Q: The target is an HxlR-family transcriptional regulator from the PVC group.

Target sequence: MTNQIAAAKSKCPLTDLVDIIGGRWKVLALWRLIDGCKRFTELRRAMPGVTQKMLTQQLRQLEEDGLVTRKIYPQVPPKVEYRLTKTGEELCTLLVTLADWATLHMPALEAGKVTKKRMTETQEVIV

Starting antibody Fv, numbered sequentially along each chain (H: heavy, L: light; target residues have no prefix): VH: QVQLQQSGPDVVRPGVSVKISCKGSGYDFTESNIHWVKQSHAKSLEWIGVIIPRLDLIKYNQKFKGKAAITVDKSSSTAYLELARLTSEDSAIYYCASKQSSDGEDYWGQGTSVTVSS VL: DIVLTQSPATLSVTPGDSVSLSCRASQTIGDDLHWYQQKSHESPRLLIKYATELASGIPSRFSGSGSGTDFTLSINSVETEDFGMYFCQQDDPLNITFGAGTKLELK

Predicted starting complex, target first:
Amino acid sequence: MTNQIAAAKSKCPLTDLVDIIGGRWKVLALWRLIDGCKRFTELRRAMPGVTQKMLTQQLRQLEEDGLVTRKIYPQVPPKVEYRLTKTGEELCTLLVTLADWATLHMPALEAGKVTKKRMTETQEVIV
Amino acid sequence: QVQLQQSGPDVVRPGVSVKISCKGSGYDFTESNIHWVKQSHAKSLEWIGVIIPRLDLIKYNQKFKGKAAITVDKSSSTAYLELARLTSEDSAIYYCASKQSSDGEDYWGQGTSVTVSS
Amino acid sequence: DIVLTQSPATLSVTPGDSVSLSCRASQTIGDDLHWYQQKSHESPRLLIKYATELASGIPSRFSGSGSGTDFTLSINSVETEDFGMYFCQQDDPLNITFGAGTKLELK
């Protein structure tokens, strides 16, 4: 139990990274910021299924981790936009490479899962 | 005040290449994303790809890999689209578009007509 | 890749008519769908962002509805300046898809 928290900072930096950005909502929020600043509502609309409470929490954590920052415009009511930090931008260029890999390989990986799960159905997937 | 000015129309023979320019003004070019879009004579729009100068990132639609090459010259605020080994199927209007931040505003160049004829 | 299917391909109408244009996504995209207008000899112009929000300067006779996979652009009382092409677009930051378009033309 306690070793799991300590192991998050163990010998592989990738496990530390997964702990920081793990979860589909953090990754998707980062993804949606690749092309520029976004308001909270724009992010939420671009992230199907996320609740306002969940997105608030995810953005706060990403900000605390130094991957996202808020830009506040002095007006009434205040305009708040989120953008990637420099560290966040560097991470996202690597995530694009992973997304390219996923685009190429995920159909085959998903087809293997369907075949394994639904062997008795009338549909077969040719790999 | 934001403007994207594209190079003029080209009429070319099959097998050659063309290079289309898109010069931006009135905004910080290095903070923009420059997209290229093809519009065929059938009026359909096809996304070719994007360059994000801030990230040194280029992404292509798979359909246009090997056909299109997107580059940027940051010092002149100009993006380029090069189309290789042209055929009649490449005859189209080519647009550059710059997507601005959170308001979803975008700006489009006037379009560059490319005609491939023998 | 997400496929956007627009229907009908052509609408022939008289000014003053009200019309609806359909766009269907091949998978759920939430509200991440945008509508563009393109008049003859012009560049595309953003009409509706995020399925329902009018872009800056767009007349209120335009409206958008839908979410998930089924989206509609509505034009209340078509004016002569509205004839042209209408495209839906989904916007994954590094992968943009357009529908084939609907032509709105004078009957």
């Amino acid at each position: 139990m306690t070793n799991q928290i300590a192991a998050a900072k163990s010998k592989c930096p990738l496990t530390d990274l997964v702990d920081i950005i793990g979860g589909r909502w953090k990754v998707l929020a980062l993804w949606r910021l690749i092309d520029g600043c976004k308001r909270f509502t724009e992010l939420r609309r671009a992230m199907p299924g996320v609740t306002q409470k969940m997105l608030t929490q995810q953005l706060r954590q990403l900000e605390e981790d130094g991957l996202v920052t808020r830009k506040i415009y002095p007006q009434v009511p205040p305009k708040v936009e989120y953008r990637l930090t420099k560290t966040g931008e560097e991470l996202c260029t690597l995530l694009v490479t992973l997304a390219d890999w996923a685009t190429l390989h995920m159909p085959a990986l998903e087809a293997g899962k369907v075949t394994k799960k639904r062997m008795t159905e009338t549909q077969e997937v040719i790999v | 005040q934001v403007q994207l000015q594209q190079s003029g129309p080209d009429v070319v023979r099959p097998g050659v290449s063309v290079k289309i320019s898109c010069k931006g003004s009135g905004y910080d070019f290095t903070e923009s994303n420059i997209h290229w879009v093809k519009q065929s004579h059938a009026k359909s729009l096809e996304w070719i790809g994007v360059i994000i100068p801030r990230l040194d990132l280029i992404k292509y639609n798979q359909k246009f890999k090997g056909k299109a090459a997107i580059t940027v010259d940051k010092s002149s605020s100009t993006a380029y689209l090069e189309l290789a080994r042209l055929t009649s199927e490449d005859s189209a209007i080519y647009y550059c578009a710059s997507k601005q931040s959170s308001d979803g505003e975008d700006y489009w160049g006037q379009g560059t007509s490319v005609t491939v004829s023998s | 890749d997400i496929v956007l299917t627009q229907s009908p391909a052509t609408l022939s109408v008289t000014p003053g008519d009200s019309v609806s244009l359909s766009c269907r996504a091949s998978q759920t995209i939430g509200d991440d769908l945008h509508w563009y207008q393109q008049k003859s000899h012009e560049s595309p112009r953003l009409l509706i962002k995020y399925a329902t929000e009018l872009a800056s300067g767009i007349p209120s006779r335009f409206s958008g509805s839908g979410s998930g996979t089924d989206f509609t652009l509505s034009i209340n009382s078509v004016e002569t300046e509205d004839f042209g092409m209408y495209f839906c677009q989904q916007d994954d930051p590094l992968n943009i898809t357009f529908g084939a378009g609907t032509k709105l033309e004078l009957k």

A: Every structure and outcome here is computed, with no laboratory measurement behind it.

Q: H:L57 in CDR-H2 rests on V96, and L:D92 in CDR-L3 hydrogen-bonds to W31. What is the verdict on H:L57R + L:D92E?

A: Neutral; predicted binding is flat, so the start remains the reference. The arginine keeps V96 and reaches T93, T97 and D100, while the glutamate adds a salt bridge to R32. L:D31 loses contact with R45, which may offset those gains.

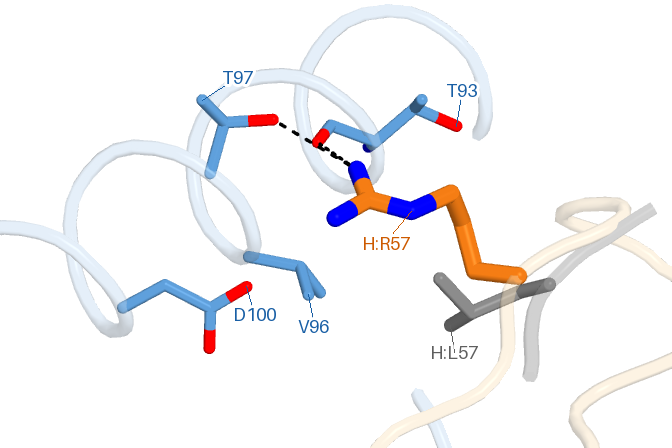
H:L57R near T93, V96, T97 and D100, with the old side chain gray, the new one orange and target residues blue. Dashes in these pictures mark polar contacts in a single prediction; a bond that most other predictions lack is treated as absent in the text.

Q: L:D32 in CDR-L1 forms a salt bridge with R32. Is L:D32Q likely to hurt the interaction?

A: No, it is predicted to stay about the same. Glutamine gives up the bridge and lies against A46. Neighbouring L:D31 gains a bridge to R45, perhaps compensating.

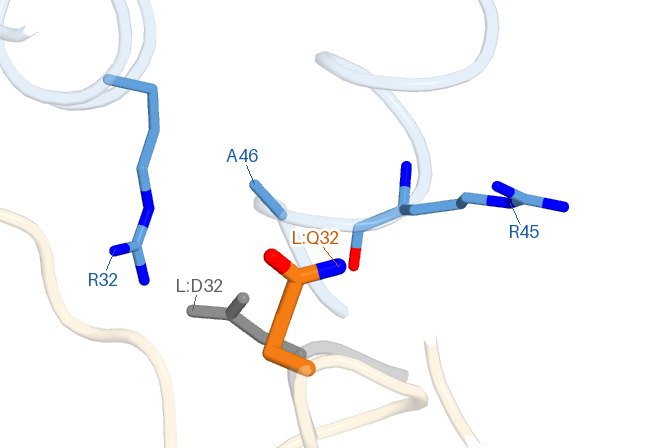
L:D32Q near R32, R45 and A46.

Q: H:E31 pairs with R83, H:S102 contacts K38 and E81, and L:P93 sits against W31, R32 and D35. Is H:E31Y + H:S102E + L:P93F favourable?

A: No, the prediction is unfavourable. The tyrosine finds no steady partner, the glutamate turns to K79, and the phenylalanine touches L28 and W31. Losing the R83 bridge or the proline's fit could matter, but the effects cannot be separated.

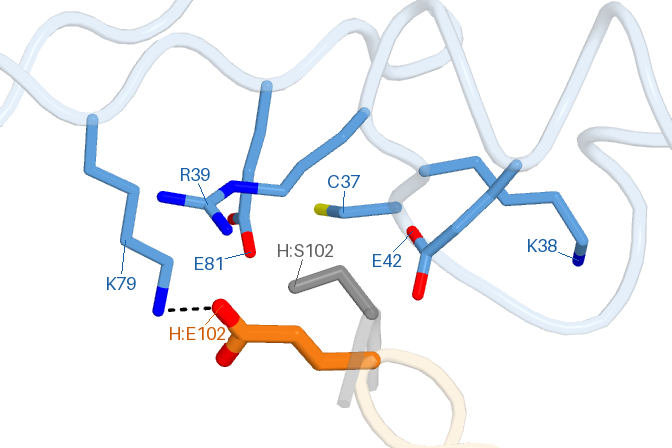
H:S102E near K38, K79 and E81.

Q: H:R54 bonds to E89 and the I34 backbone, H:L55 leans on E89, and L:I29 grazes P48. Does H:R54D + H:L55Q + L:I29M hold on any differently?

A: Yes, its predicted hold is far weaker, with no reliable binding position. Swapping a positive charge for a negative one beside E89 is a plausible cause, as is losing the leucine's nonpolar surface.

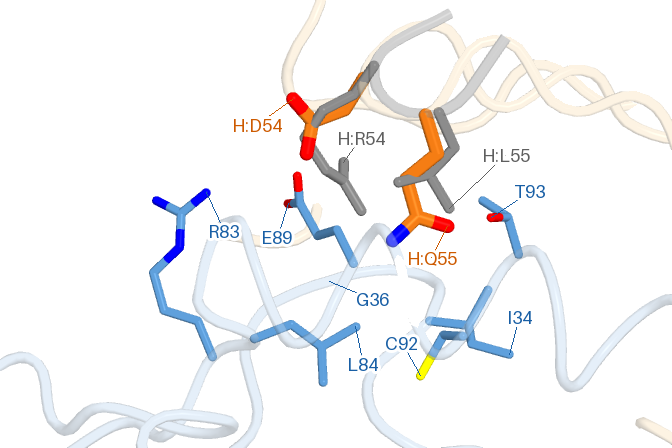
H:R54D + H:L55Q laid onto the earlier design's pose, near I34, R83 and E89.

Q: Besides H:L55 on E89, there is H:S101, which brushes C37 and E81, and L:G30, which skims R45 and P48. Would H:L55E + H:S101A + L:G30A hurt binding?

A: Yes, it is predicted to hurt badly, and the antibody cannot be placed with confidence. Glutamate may be repelled by E89, though either alanine could contribute.

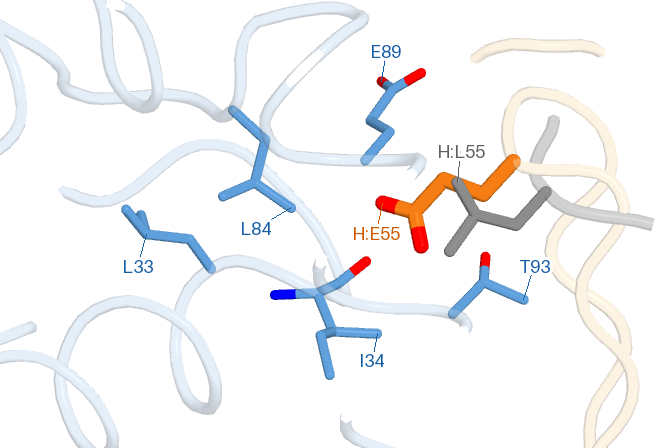
H:L55E near I34, E89 and T93.

Q: H:I52 in CDR-H2 nestles against I34. Is H:I52N better, worse or the same as the reference?

A: Worse, by prediction, and its placement is uncertain. Polar asparagine is probably a poor partner for the hydrophobic I34 side chain.

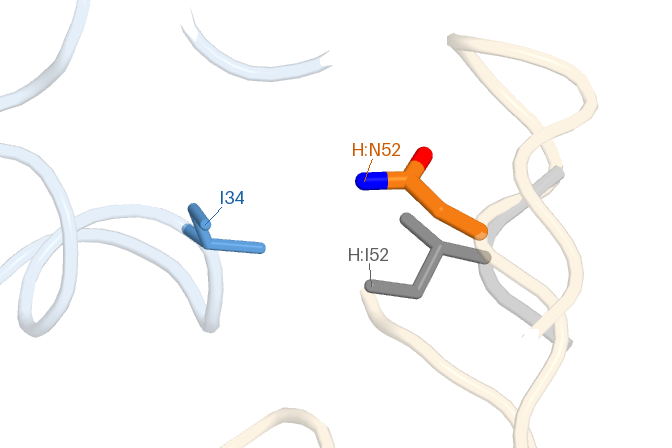
H:I52N beside I34.

Q: L:D31 in CDR-L1 lies against R45, and their backbones share a hydrogen bond. How would you judge L:D31E?

A: Strongly favourable; predicted binding rises greatly, and this becomes the reference. Glutamate keeps both contacts and adds a salt bridge to R45, while L:D32 settles against A46. The extra methylene seems to bring the acid within reach of the arginine's charge.

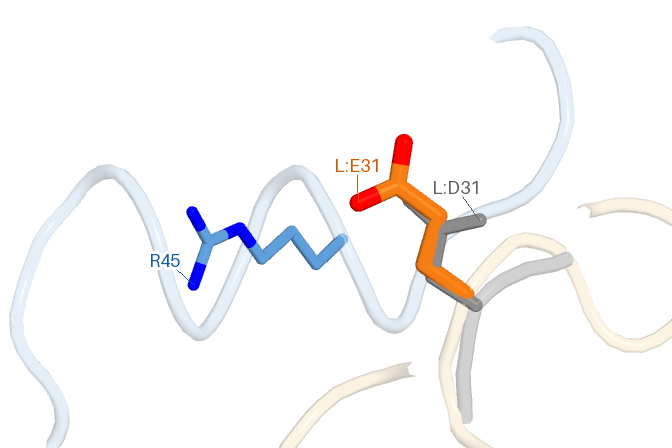
L:D31E beside R45.

Q: H:E31 bridges to R83, H:L55 touches E89, and H:L57 covers V96. Is H:E31D + H:L55D + H:L57K likely to do harm?

A: Yes, predicted binding falls steeply, leaving no dependable pose. An acid again faces E89, a likely liability, although the other substitutions may share the blame.

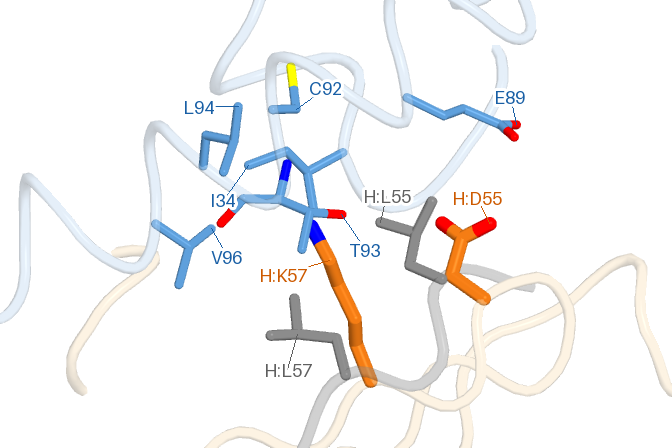
H:L55D + H:L57K laid onto the earlier design's pose, near E89, T93 and V96.

Q: H:S101 in CDR-H3 now rests on G36 and C37, and L:E53 in CDR-L2 pairs with R45. Is H:S101G + L:E53D a favourable change?

A: Yes, it is predicted to help, and both substitutions enter the reference. The aspartate keeps the R45 bridge. Glycine makes no steady contact, but H:S102 now meets C37 and hydrogen-bonds to E81. A more flexible loop might explain this, though neither substitution is tested alone.

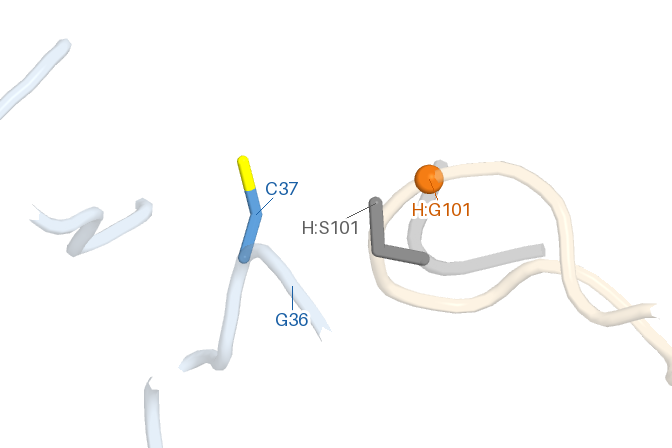
H:S101G near G36 and C37.

Q: H:R54 bonds to E89 and the I34 backbone, H:K59 pairs with D100, and L:T52 hydrogen-bonds to R45. Does H:R54L + H:K59R + L:T52I change the grip?

A: Yes, the modelled grip is much weaker. The new arginine keeps D100 and adds V96, but the leucine hardly reaches E89, and the isoleucine touches R45 without a hydrogen bond. The lost polar bonds are the likeliest cost.

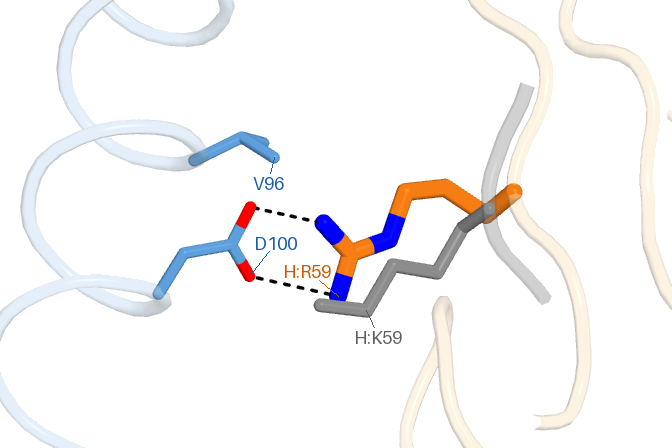
H:K59R near V96 and D100.

Q: L:E31 holds R45 through its backbone and a salt bridge. Would L:E31N hurt?

A: Yes, severely, according to the prediction. Asparagine only grazes R45, and L:D32 leaves A46. Taken with the original aspartate, this suggests the position needs both length and negative charge.

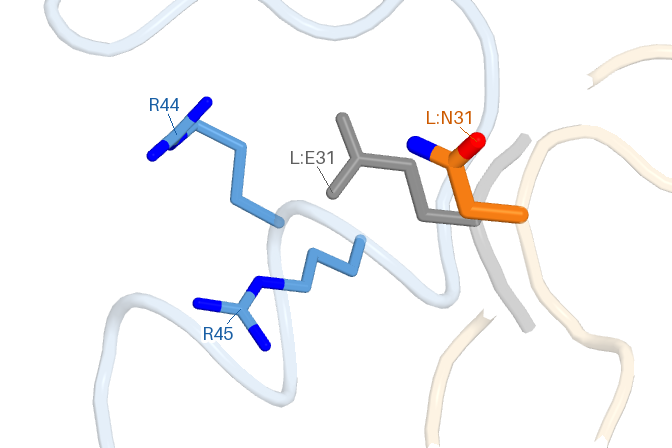
L:E31N near R44 and R45.

Q: H:N33 in CDR-H1 now just brushes D35, while H:G104 and H:E105 in CDR-H3 have no steady partners. How does H:N33S + H:G104Y + H:E105K compare with the reference?

A: Better in the prediction, so all three carry forward. The serine still only brushes D35, and the tyrosine's backbone hydrogen-bonds to E42. That bond may help, but the lysine sits near the like-charged K79, so the contacts explain the gain only partly.

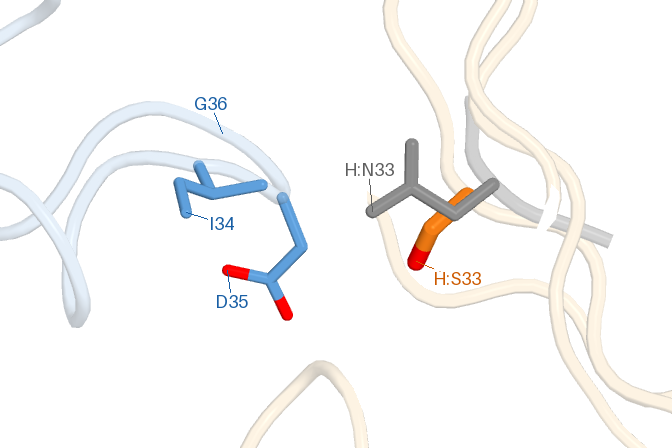
H:N33S near I34, D35 and G36.

Q: H:S33 skims D35, and H:L55 lies on E89 and T93. What is the verdict on H:S33T + H:L55M?

A: Neutral; predicted binding holds level. Threonine hydrogen-bonds to the D35 backbone, and methionine contacts I34 and E89, apparently filling the leucine's nonpolar role. The reference stays.

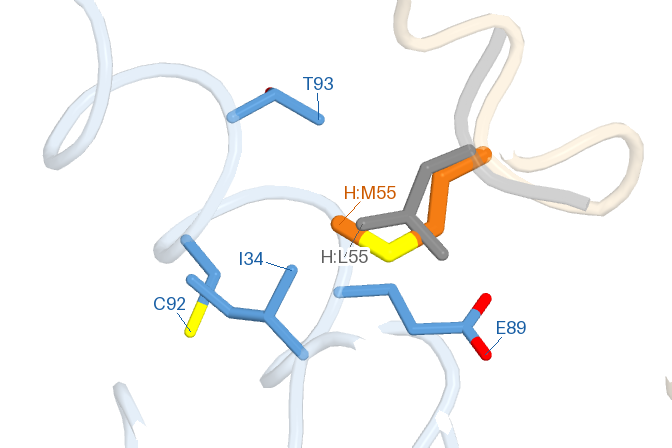
H:L55M near I34, E89 and T93.

Q: H:R54 pairs with E89, and H:L55 touches E89 and T93. Is H:R54K + H:L55I likely to weaken the interaction?

A: No, the prediction is about the same, and the reference stays. Lysine keeps the E89 bridge, while isoleucine keeps both contacts and adds I34. Preserving the positive charge and nonpolar bulk appears sufficient.

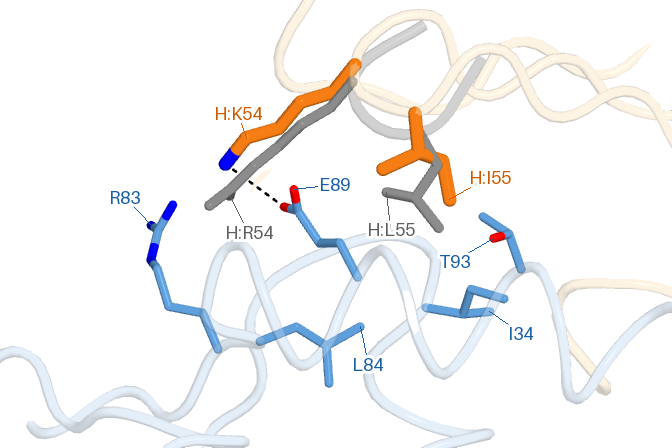
H:R54K + H:L55I near I34, R83, E89 and T93.

Q: Which design is best overall?

A: The one carrying H:N33S + H:S101G + H:G104Y + H:E105K + L:D31E + L:E53D. It has a confidently modelled interface and is predicted to bind far better than the start.

Final sequence: VH: QVQLQQSGPDVVRPGVSVKISCKGSGYDFTESSIHWVKQSHAKSLEWIGVIIPRLDLIKYNQKFKGKAAITVDKSSSTAYLELARLTSEDSAIYYCASKQGSDYKDYWGQGTSVTVSS VL: DIVLTQSPATLSVTPGDSVSLSCRASQTIGEDLHWYQQKSHESPRLLIKYATDLASGIPSRFSGSGSGTDFTLSINSVETEDFGMYFCQQDDPLNITFGAGTKLELK

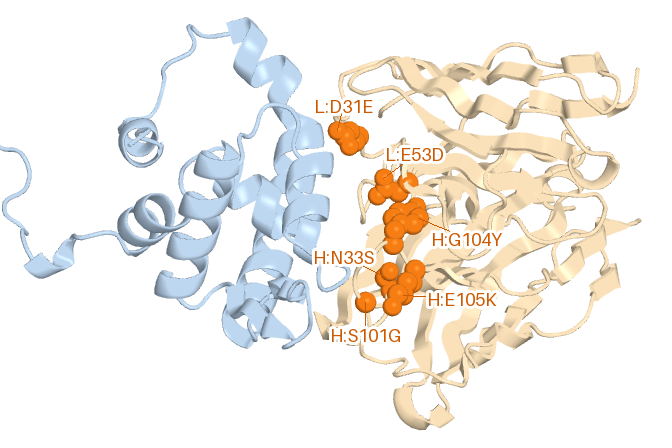
The final complex, with the target pale blue, the binder pale orange and side chains that differ from the start as orange spheres.

Q: What does this target want from a binder?

A: The predictions most clearly favour glutamate at L:31 to engage R45, supported by an acid at L:53 and a hydrogen bond from L:T52. In CDR-H2 they favour a hydrophobic residue at H:52 against I34, arginine or lysine at H:54 for E89, and leucine, isoleucine or methionine at H:55.

The best model also pairs H:E31 with R83 and H:K59 with D100, sets CDR-L3 against W31, and brings CDR-H3 to E42 and E81, though these contacts are not tested singly.

The predictions argue against asparagine at L:31 or H:52. From combined substitutions only, they also discourage removing the positive charge at H:54 or putting a polar or acidic residue at H:55. Extra contacts alone do not guarantee better predicted binding.